A phenylalanine sitting just past the end of a helix is the landmark of this site on a WGR domain-containing protein from Gammaproteobacteria. The binder is a helical minibinder of 77 residues.

Target sequence: MADKLIHEWYLEHCNAAENKNKFYEIMIWERGGKFYIARRYGRIGNNTKAKEIAEFEQFLSAEVKAQELVSAKQFSRKDRYTPVRNIRHNEPNVLTKSAKPQPKKPSKPAAPRKAEVSETDFWSGMVLA

Starting binder: SRELRAILMAQIKVVELRIRNMTAFLNGEPSPEEAEEEEGGGEPRMELSEEVIMETMMGVAFLRRRRAMLMIMYRNA

Predicted starting complex, target first:
Amino acid sequence: MADKLIHEWYLEHCNAAENKNKFYEIMIWERGGKFYIARRYGRIGNNTKAKEIAEFEQFLSAEVKAQELVSAKQFSRKDRYTPVRNIRHNEPNVLTKSAKPQPKKPSKPAAPRKAEVSETDFWSGMVLA
Amino acid sequence: SRELRAILMAQIKVVELRIRNMTAFLNGEPSPEEAEEEEGGGEPRMELSEEVIMETMMGVAFLRRRRAMLMIMYRNA
Repeated sequence: MADKLIHEWYLEHCNAAENKNKFYEIMIWERGGKFYIARRYGRIGNNTKAKEIAEFEQFLSAEVKAQELVSAKQFSRKDRYTPVRNIRHNEPNVLTKSAKPQPKKPSKPAAPRKAEVSETDFWSGMVLA
Repeated sequence: SRELRAILMAQIKVVELRIRNMTAFLNGEPSPEEAEEEEGGGEPRMELSEEVIMETMMGVAFLRRRRAMLMIMYRNA
């Protein structure tokens, strides 16, 4: 049960006039075929422990959530953080499942990819005005 | 291209959330993702310089074009 660190975002907000010197770190970890987001924050130099805040079946879902959290800090009117590190530590198992796999196949190399035809499968919340 | 469409959709979602956060930033509003457990509690308004405003508006315009291109690629995937 070894967790694998996939991606790390680390941001800082430093404002000497307001005595602010803090960091915000978002990580995606892979664990048992799933992905979770760990968050750590506090004053720079503190050994704050990371805390799991969300879990996803798919890497792409975890990545969207992580980017959401990072973007919110990067564009905060309260304390605007600046990116310092953005590191891919390991490659995730992305989109390797078959379409709607009924069974989970632990064998097999990465699930087959398919350059399918059209985009008919998707009608997301794309707001089309 | 099921795999490609999923990747493109994730990229579209990231662009959309950045536009939303940048727009909220320009409007002086907190983003929906701002959590209270950390630096919360401060006043939500920080004054923005003209330079920051212009750069952010240009970034939004760029991201809107990027989103349109990603949508075309998604439709054609």

At the start, the binder's first helix lies along the target's helix from Leu60 to Ser71 and reaches that landmark, Phe75, and the loop beyond it. All structures and outcomes here are computed rather than measured, with each effect drawn from a comparison of modelled interfaces. Every round mutates the baseline, the best design so far, and is judged against it.

## Round 1

Q: Is I7L/M46I a predicted gain, a loss or neutral for binding?

A: Neutral, so the baseline stays. In a binder loop, Ile46 keeps methionine's backbone hydrogen bonds to target Arg77, which need no particular side chain. In helix 1, Leu7 gives up isoleucine's contact with target Leu95. The binder shifts and picks up target Phe122 and Trp123, with no clear net benefit.

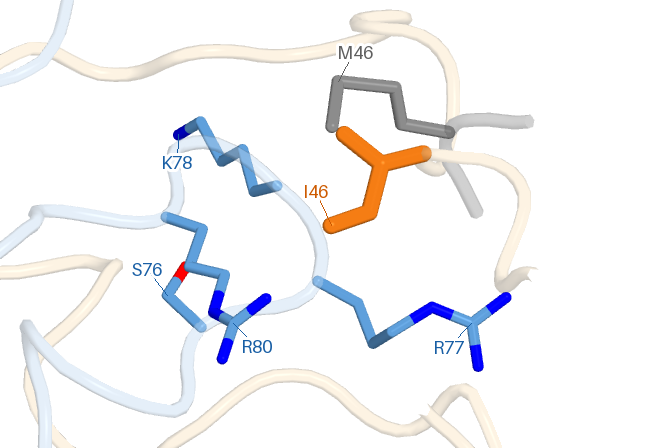
M46I beside target Ser76, Arg77 and Arg80, with the old side chain gray, the new one orange and the target's residues blue. Each close-up shows one of several predicted models, with close polar atoms joined by dashes; the text follows the consensus of the predictions, so the two can differ.

## Round 2

Q: A variant should bind at least as well as the baseline. Is V52N/R67L expected to clear that bar?

A: No, it falls short. In binder helix 3, Val52 only grazes target Arg80, and Arg67 has no lasting target partner. The variant cannot be placed reliably, and such sparse contacts do not explain why.

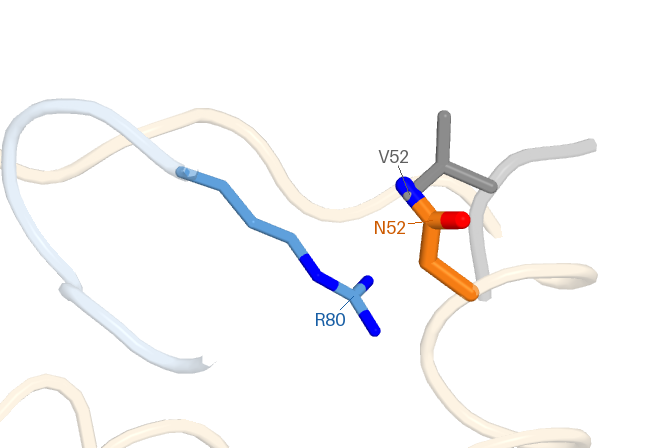
V52N near target Arg80.

## Round 3

Q: True or false: with L17V, predicted binding falls below the baseline's.

A: False; it improves, and L17V is carried forward. Valine rests against target Glu68 from helix 1, as leucine does, but the binder shifts and its Glu37 gains a salt bridge to target Lys73. The shorter side chain may let the helices settle more comfortably.

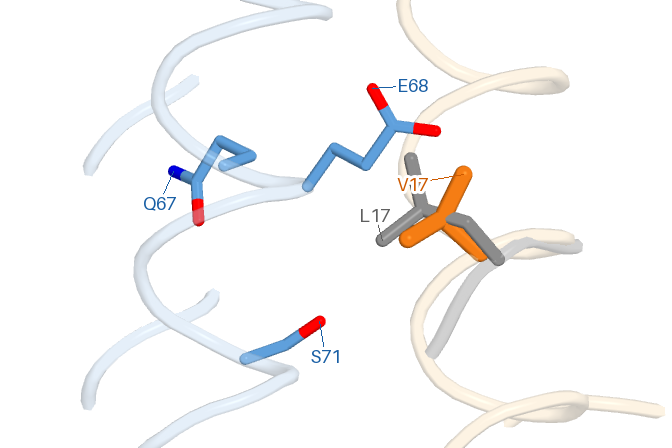
L17V with target Gln67, Glu68 and Ser71, the old binder superimposed on the new pose.

## Round 4

Q: Label R45L as gain, loss or neutral for modelled binding.

A: Neutral, and it is not kept. Binder loop residue Arg45 pairs with target Glu18 but also sits near the like charge of target Lys20. Leucine instead leans on target Arg77, while a shift costs binder Arg18 its hydrogen bond to target Gln67. These changes may roughly cancel.

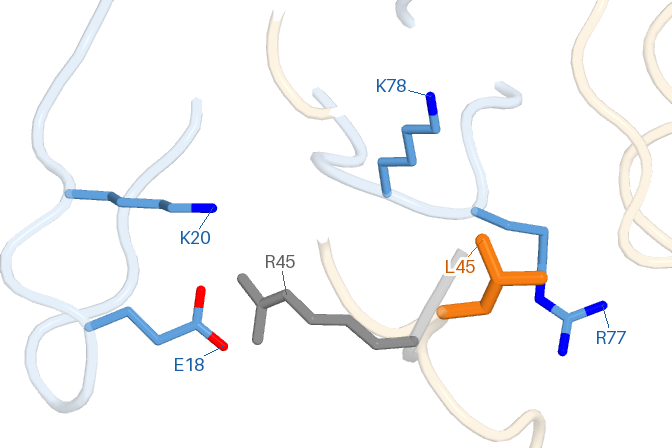
R45L among target Glu18, Lys20, Arg77 and Lys78.

## Round 5

Q: Does R18N/M22F at least match the baseline in predicted binding?

A: No, it falls far short. In helix 1, Arg18 hydrogen-bonds to target Gln67 and Met22 lies against target Phe75. The variant has no trustworthy placement. Asparagine may be too short or phenylalanine too rigid, but their effects cannot be separated.

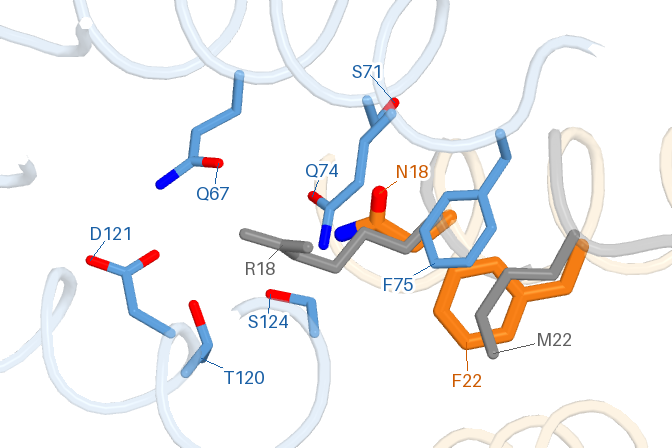
R18N/M22F overlaid on the earlier design's pose, near target Gln67, Ser71, Gln74 and Phe75.

## Round 6

Q: True or false: I7V is expected to weaken binding.

A: False; predicted binding is about the same, and the baseline stands. Either side chain merely brushes target Leu60, suggesting that this spot in helix 1 contributes little. The binder shifts and its Arg18 again loses the hydrogen bond to target Gln67, without evident cost.

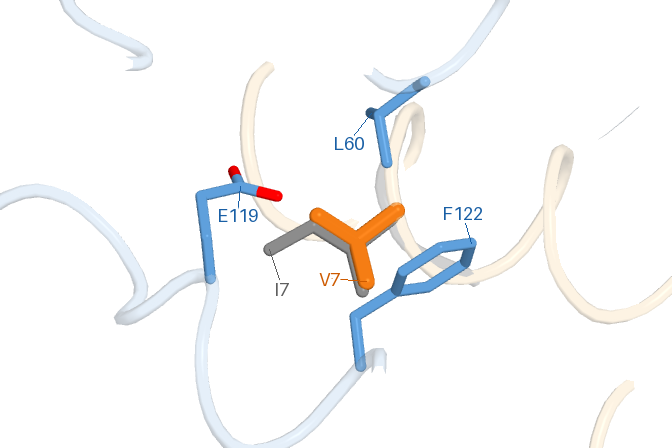
I7V with target Leu60, Glu119 and Phe122, the old binder superimposed on the new pose.

## Round 7

Q: Gain, loss or neutral: what does R20I do to computed binding?

A: Loss. Arg20 in helix 1 lightly touches target Glu68, whereas isoleucine holds no target contact and the binder moves. Charges attract even without close packing, so arginine may help by offsetting that glutamate.

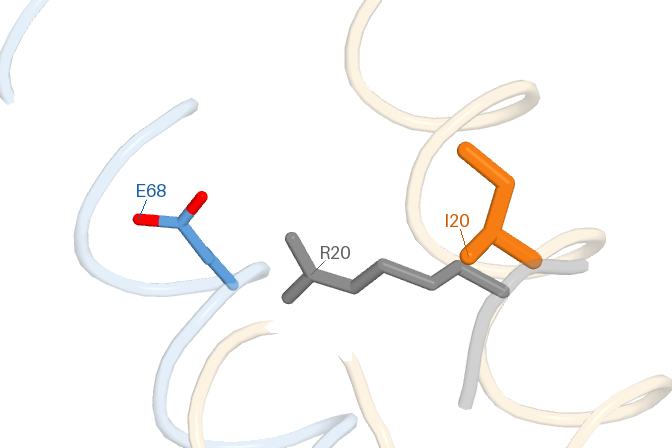
R20I near target Glu68.

## Round 8

Q: Is F25L predicted to bind at least as well as the baseline?

A: No, it falls short. From helix 1, Phe25 nestles among target Phe75, Ser76, Arg77 and Arg80, with a backbone hydrogen bond to Arg77. Leucine retains only the packing with Phe75 and Arg80. It probably covers this loop less well than a broad ring does, and new contacts elsewhere do not compensate.

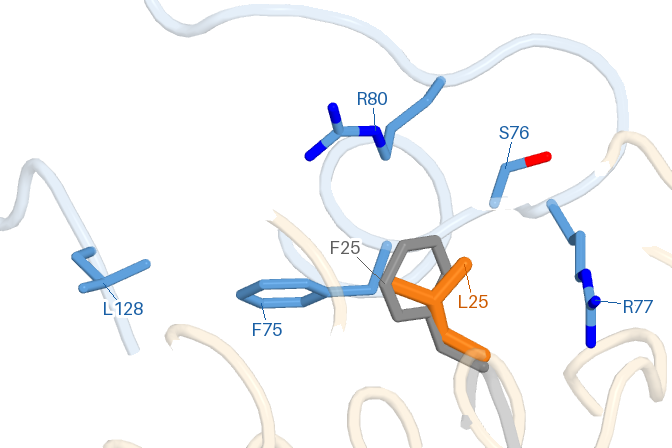
F25L against target Phe75, Ser76, Arg77 and Arg80.

## Round 9

Q: True or false: with E55D, modelled binding no longer equals the baseline's.

A: False; it is about equal, and the mutation is not kept. Glu55 in helix 3 skims target Val127, and the shorter aspartate loses that touch, which appears dispensable.

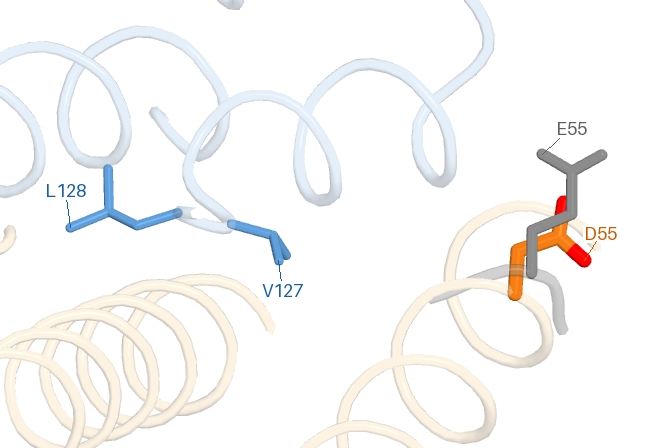
E55D near target Val127 and Leu128.

## Round 10

Q: Label N21S/E33Q as a predicted gain, loss or neutral change in binding.

A: Gain, and both mutations join L17V in the baseline. In helix 1, Ser21 lacks asparagine's hydrogen bond to target Ser71 but packs against both Ser71 and Phe75. In helix 2, Gln33 touches the target more lightly than glutamate and removes a negative charge beside target Glu68. Binder Arg18 lets go of target Gln67. Relief of repulsion is a plausible cause, though neither mutation is tested alone.

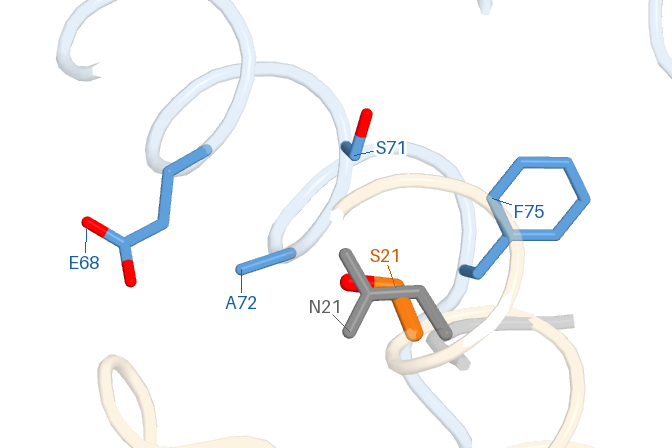
N21S among target Glu68, Ser71, Ala72 and Phe75.

## Round 11

Q: With the baseline's predicted binding as the bar, does L63F clear it?

A: No, it misses by a wide margin. Leu63 in helix 3 has no stable target contact, while phenylalanine reaches target Trp123. That added contact does not explain the loss; the bulkier ring might disturb the binder's own packing.

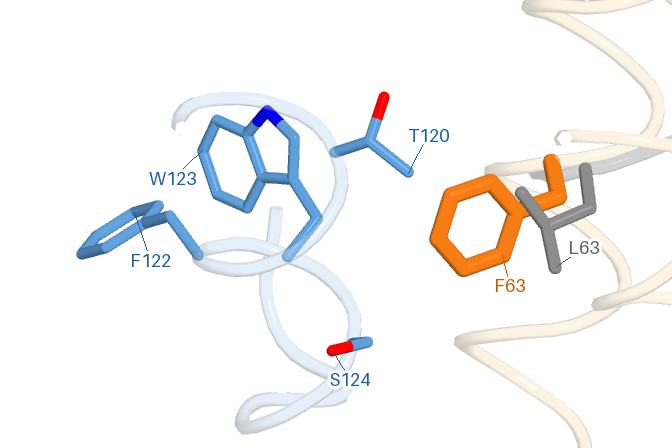
L63F beside target Phe122 and Trp123.

## Round 12

Q: True or false: F25D is modelled to bind less well than the baseline.

A: True, far less well, and no dependable pose emerges. Aspartate might seem a good partner for target Arg77 and Arg80, but it is small and costly to strip of water. As with leucine, losing the ring's broad contact with the target loop is the likely problem.

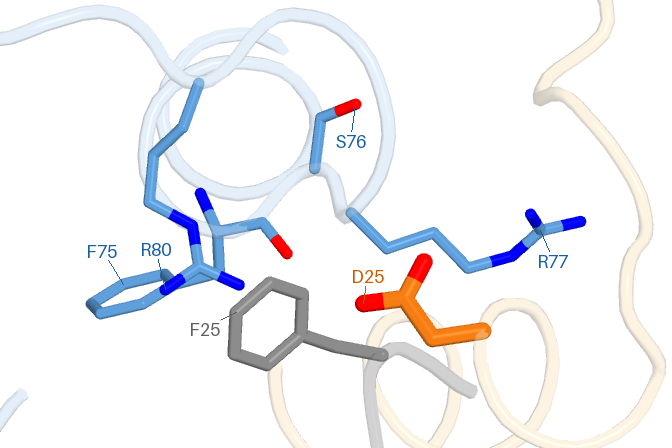
F25D with target Phe75, Ser76, Arg77 and Arg80.

## Round 13

Q: Is R18W/F25D a gain, a loss or neutral for predicted binding?

A: A large loss. In the baseline, binder Arg18 now hydrogen-bonds to target Gln74 and lies against target Trp123. The variant's placement is too uncertain to assign contacts. Since F25D alone is very damaging, this says little about tryptophan.

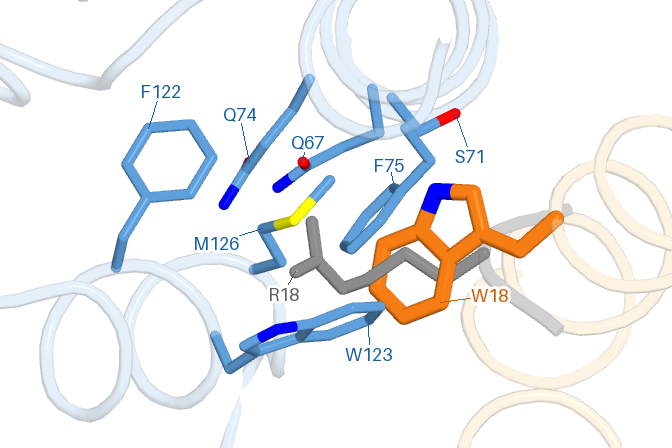
R18W near target Gln67, Gln74, Phe75 and Trp123.

## Round 14

Q: Is V14A expected to match or exceed the baseline's binding?

A: No, it falls far below. Val14 in helix 1 sits against target Val64 and Gln67, which alanine scarcely reaches, and binder Ser21 also loses target Phe75. Trimming valine's branches probably leaves a gap between the two helices.

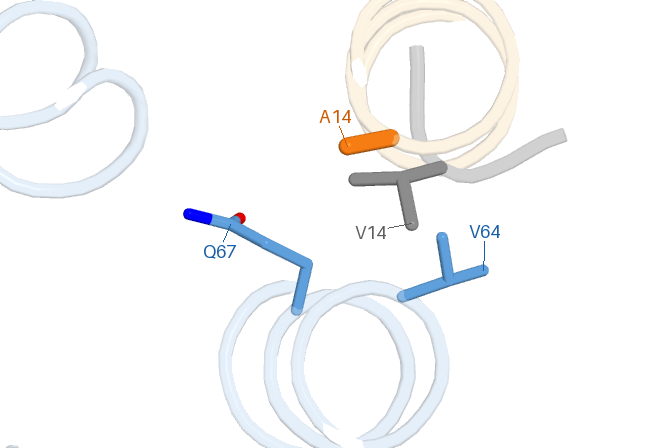
V14A facing target Val64 and Gln67.

## Round 15

Q: True or false: S21N/F25D lowers predicted binding.

A: True, and sharply. Binder Ser21 and Phe25 both touch target Phe75 in the baseline, and the variant finds no convincing position. Earlier baselines accommodate Asn21, so F25D is the likelier cause.

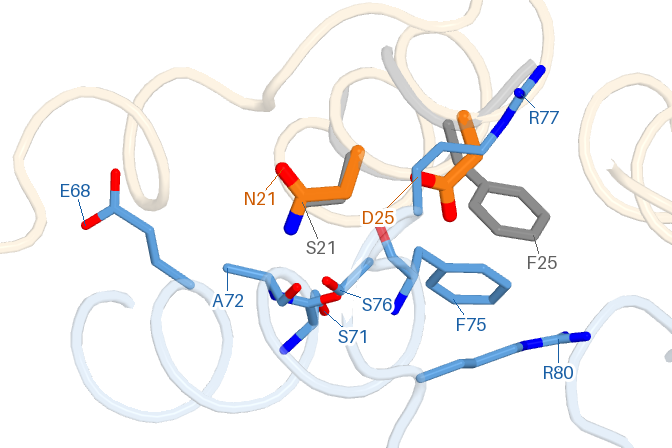
S21N/F25D overlaid on the earlier design's pose, with target Ser71, Phe75, Arg77 and Arg80.

## Round 16

Q: Classify V14L/E37L as gain, loss or neutral for computed binding.

A: Loss, and a large one. Leu14 meets target Glu63 and Val64 rather than Val64 and Gln67, and the shifted binder's Lys13 loses Val64. In helix 2, Leu37 still touches target Lys73 but cannot form glutamate's salt bridge. Extra bulk at 14, lost charge at 37 or both could be responsible.

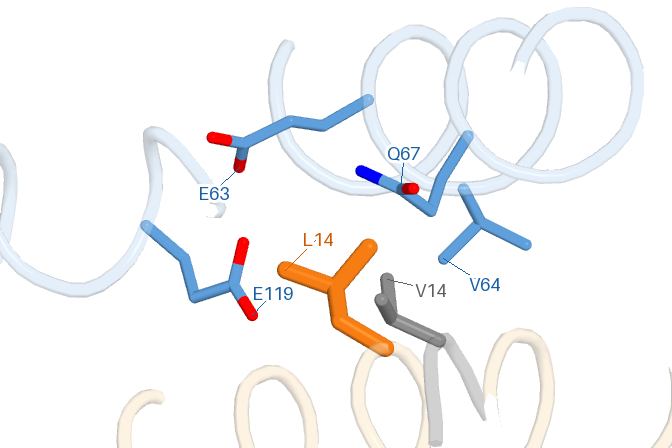
V14L beside target Glu63, Val64 and Gln67.

## Round 17

Q: Does R18W reach the baseline's level of predicted binding?

A: Yes, and surpasses it, becoming the new baseline. Where arginine engages target Gln74 and Trp123, tryptophan spreads over Val70, Ser71, Gln74, Phe75 and Trp123 and hydrogen-bonds to Gln67. Its large ring, which carries a hydrogen-bond donor, seems to suit this partly polar patch. Binder Ser21 trades contact with target Phe75 for a hydrogen bond to Ser71, binder Thr56 reaches Phe75, and binder Glu39 pairs with target Lys73. F25D apparently masks this benefit in round 13.

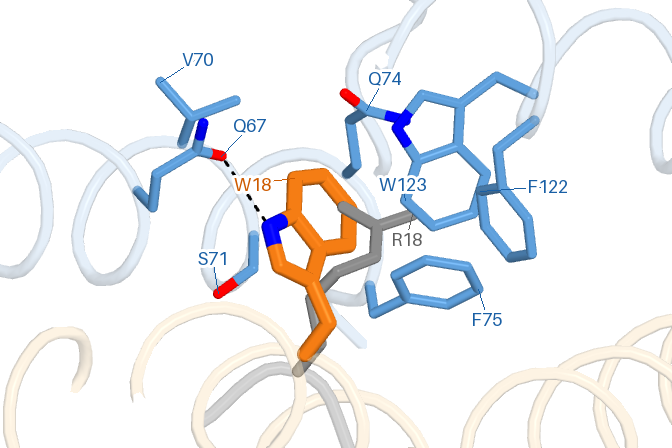
R18W among target Gln67, Val70, Ser71, Gln74, Phe75 and Trp123.

## Round 18

Q: True or false: with E51Y/E55K, expected binding drops below the baseline's.

A: False; it is about the same, and the baseline stays. In helix 3, Tyr51 gains a faint touch on target Leu128, while Lys55 still grazes target Met126 but no longer Val127. Binder Glu39 loses its salt bridge to target Lys73. Both mutated positions appear peripheral.

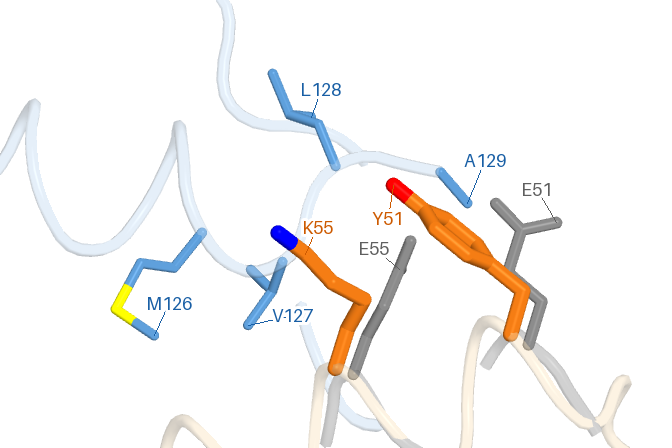
E51Y/E55K near target Met126, Val127 and Leu128.

## What the predictions favor

The best design carries L17V/R18W/N21S/E33Q. It is predicted to bind far better than the start, with a confidently modelled interface.

Final binder: SRELRAILMAQIKVVEVWIRSMTAFLNGEPSPQEAEEEEGGGEPRMELSEEVIMETMMGVAFLRRRRAMLMIMYRNA

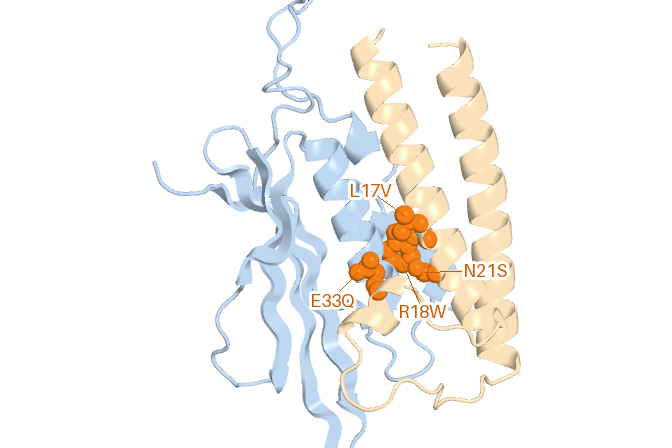
The final complex, with the target pale blue, the binder pale orange and side chains that differ from the start as orange spheres.

The predictions favor an interface carried by binder helix 1: valine at 14 against target Val64 and Gln67, compact valine at 17 beside target Glu68, tryptophan at 18 reaching target Phe75 and Trp123, and phenylalanine at 25 across the target's Phe75 to Arg80 loop. They also favor small Ser21 together with neutral Gln33 on the binder. In support, binder Glu37 pairs with target Arg39 and Lys73, and the backbone at binder position 46 holds target Arg77.

On the binder, the predictions argue against shrinking Val14, swapping Phe25 for leucine or aspartate, replacing Arg20 with isoleucine, or placing phenylalanine at 63. The pairs V14L/E37L, R18N/M22F and V52N/R67L are also disfavored, while the substitutions tried at 7, 45, 46, 51 and 55 make little predicted difference.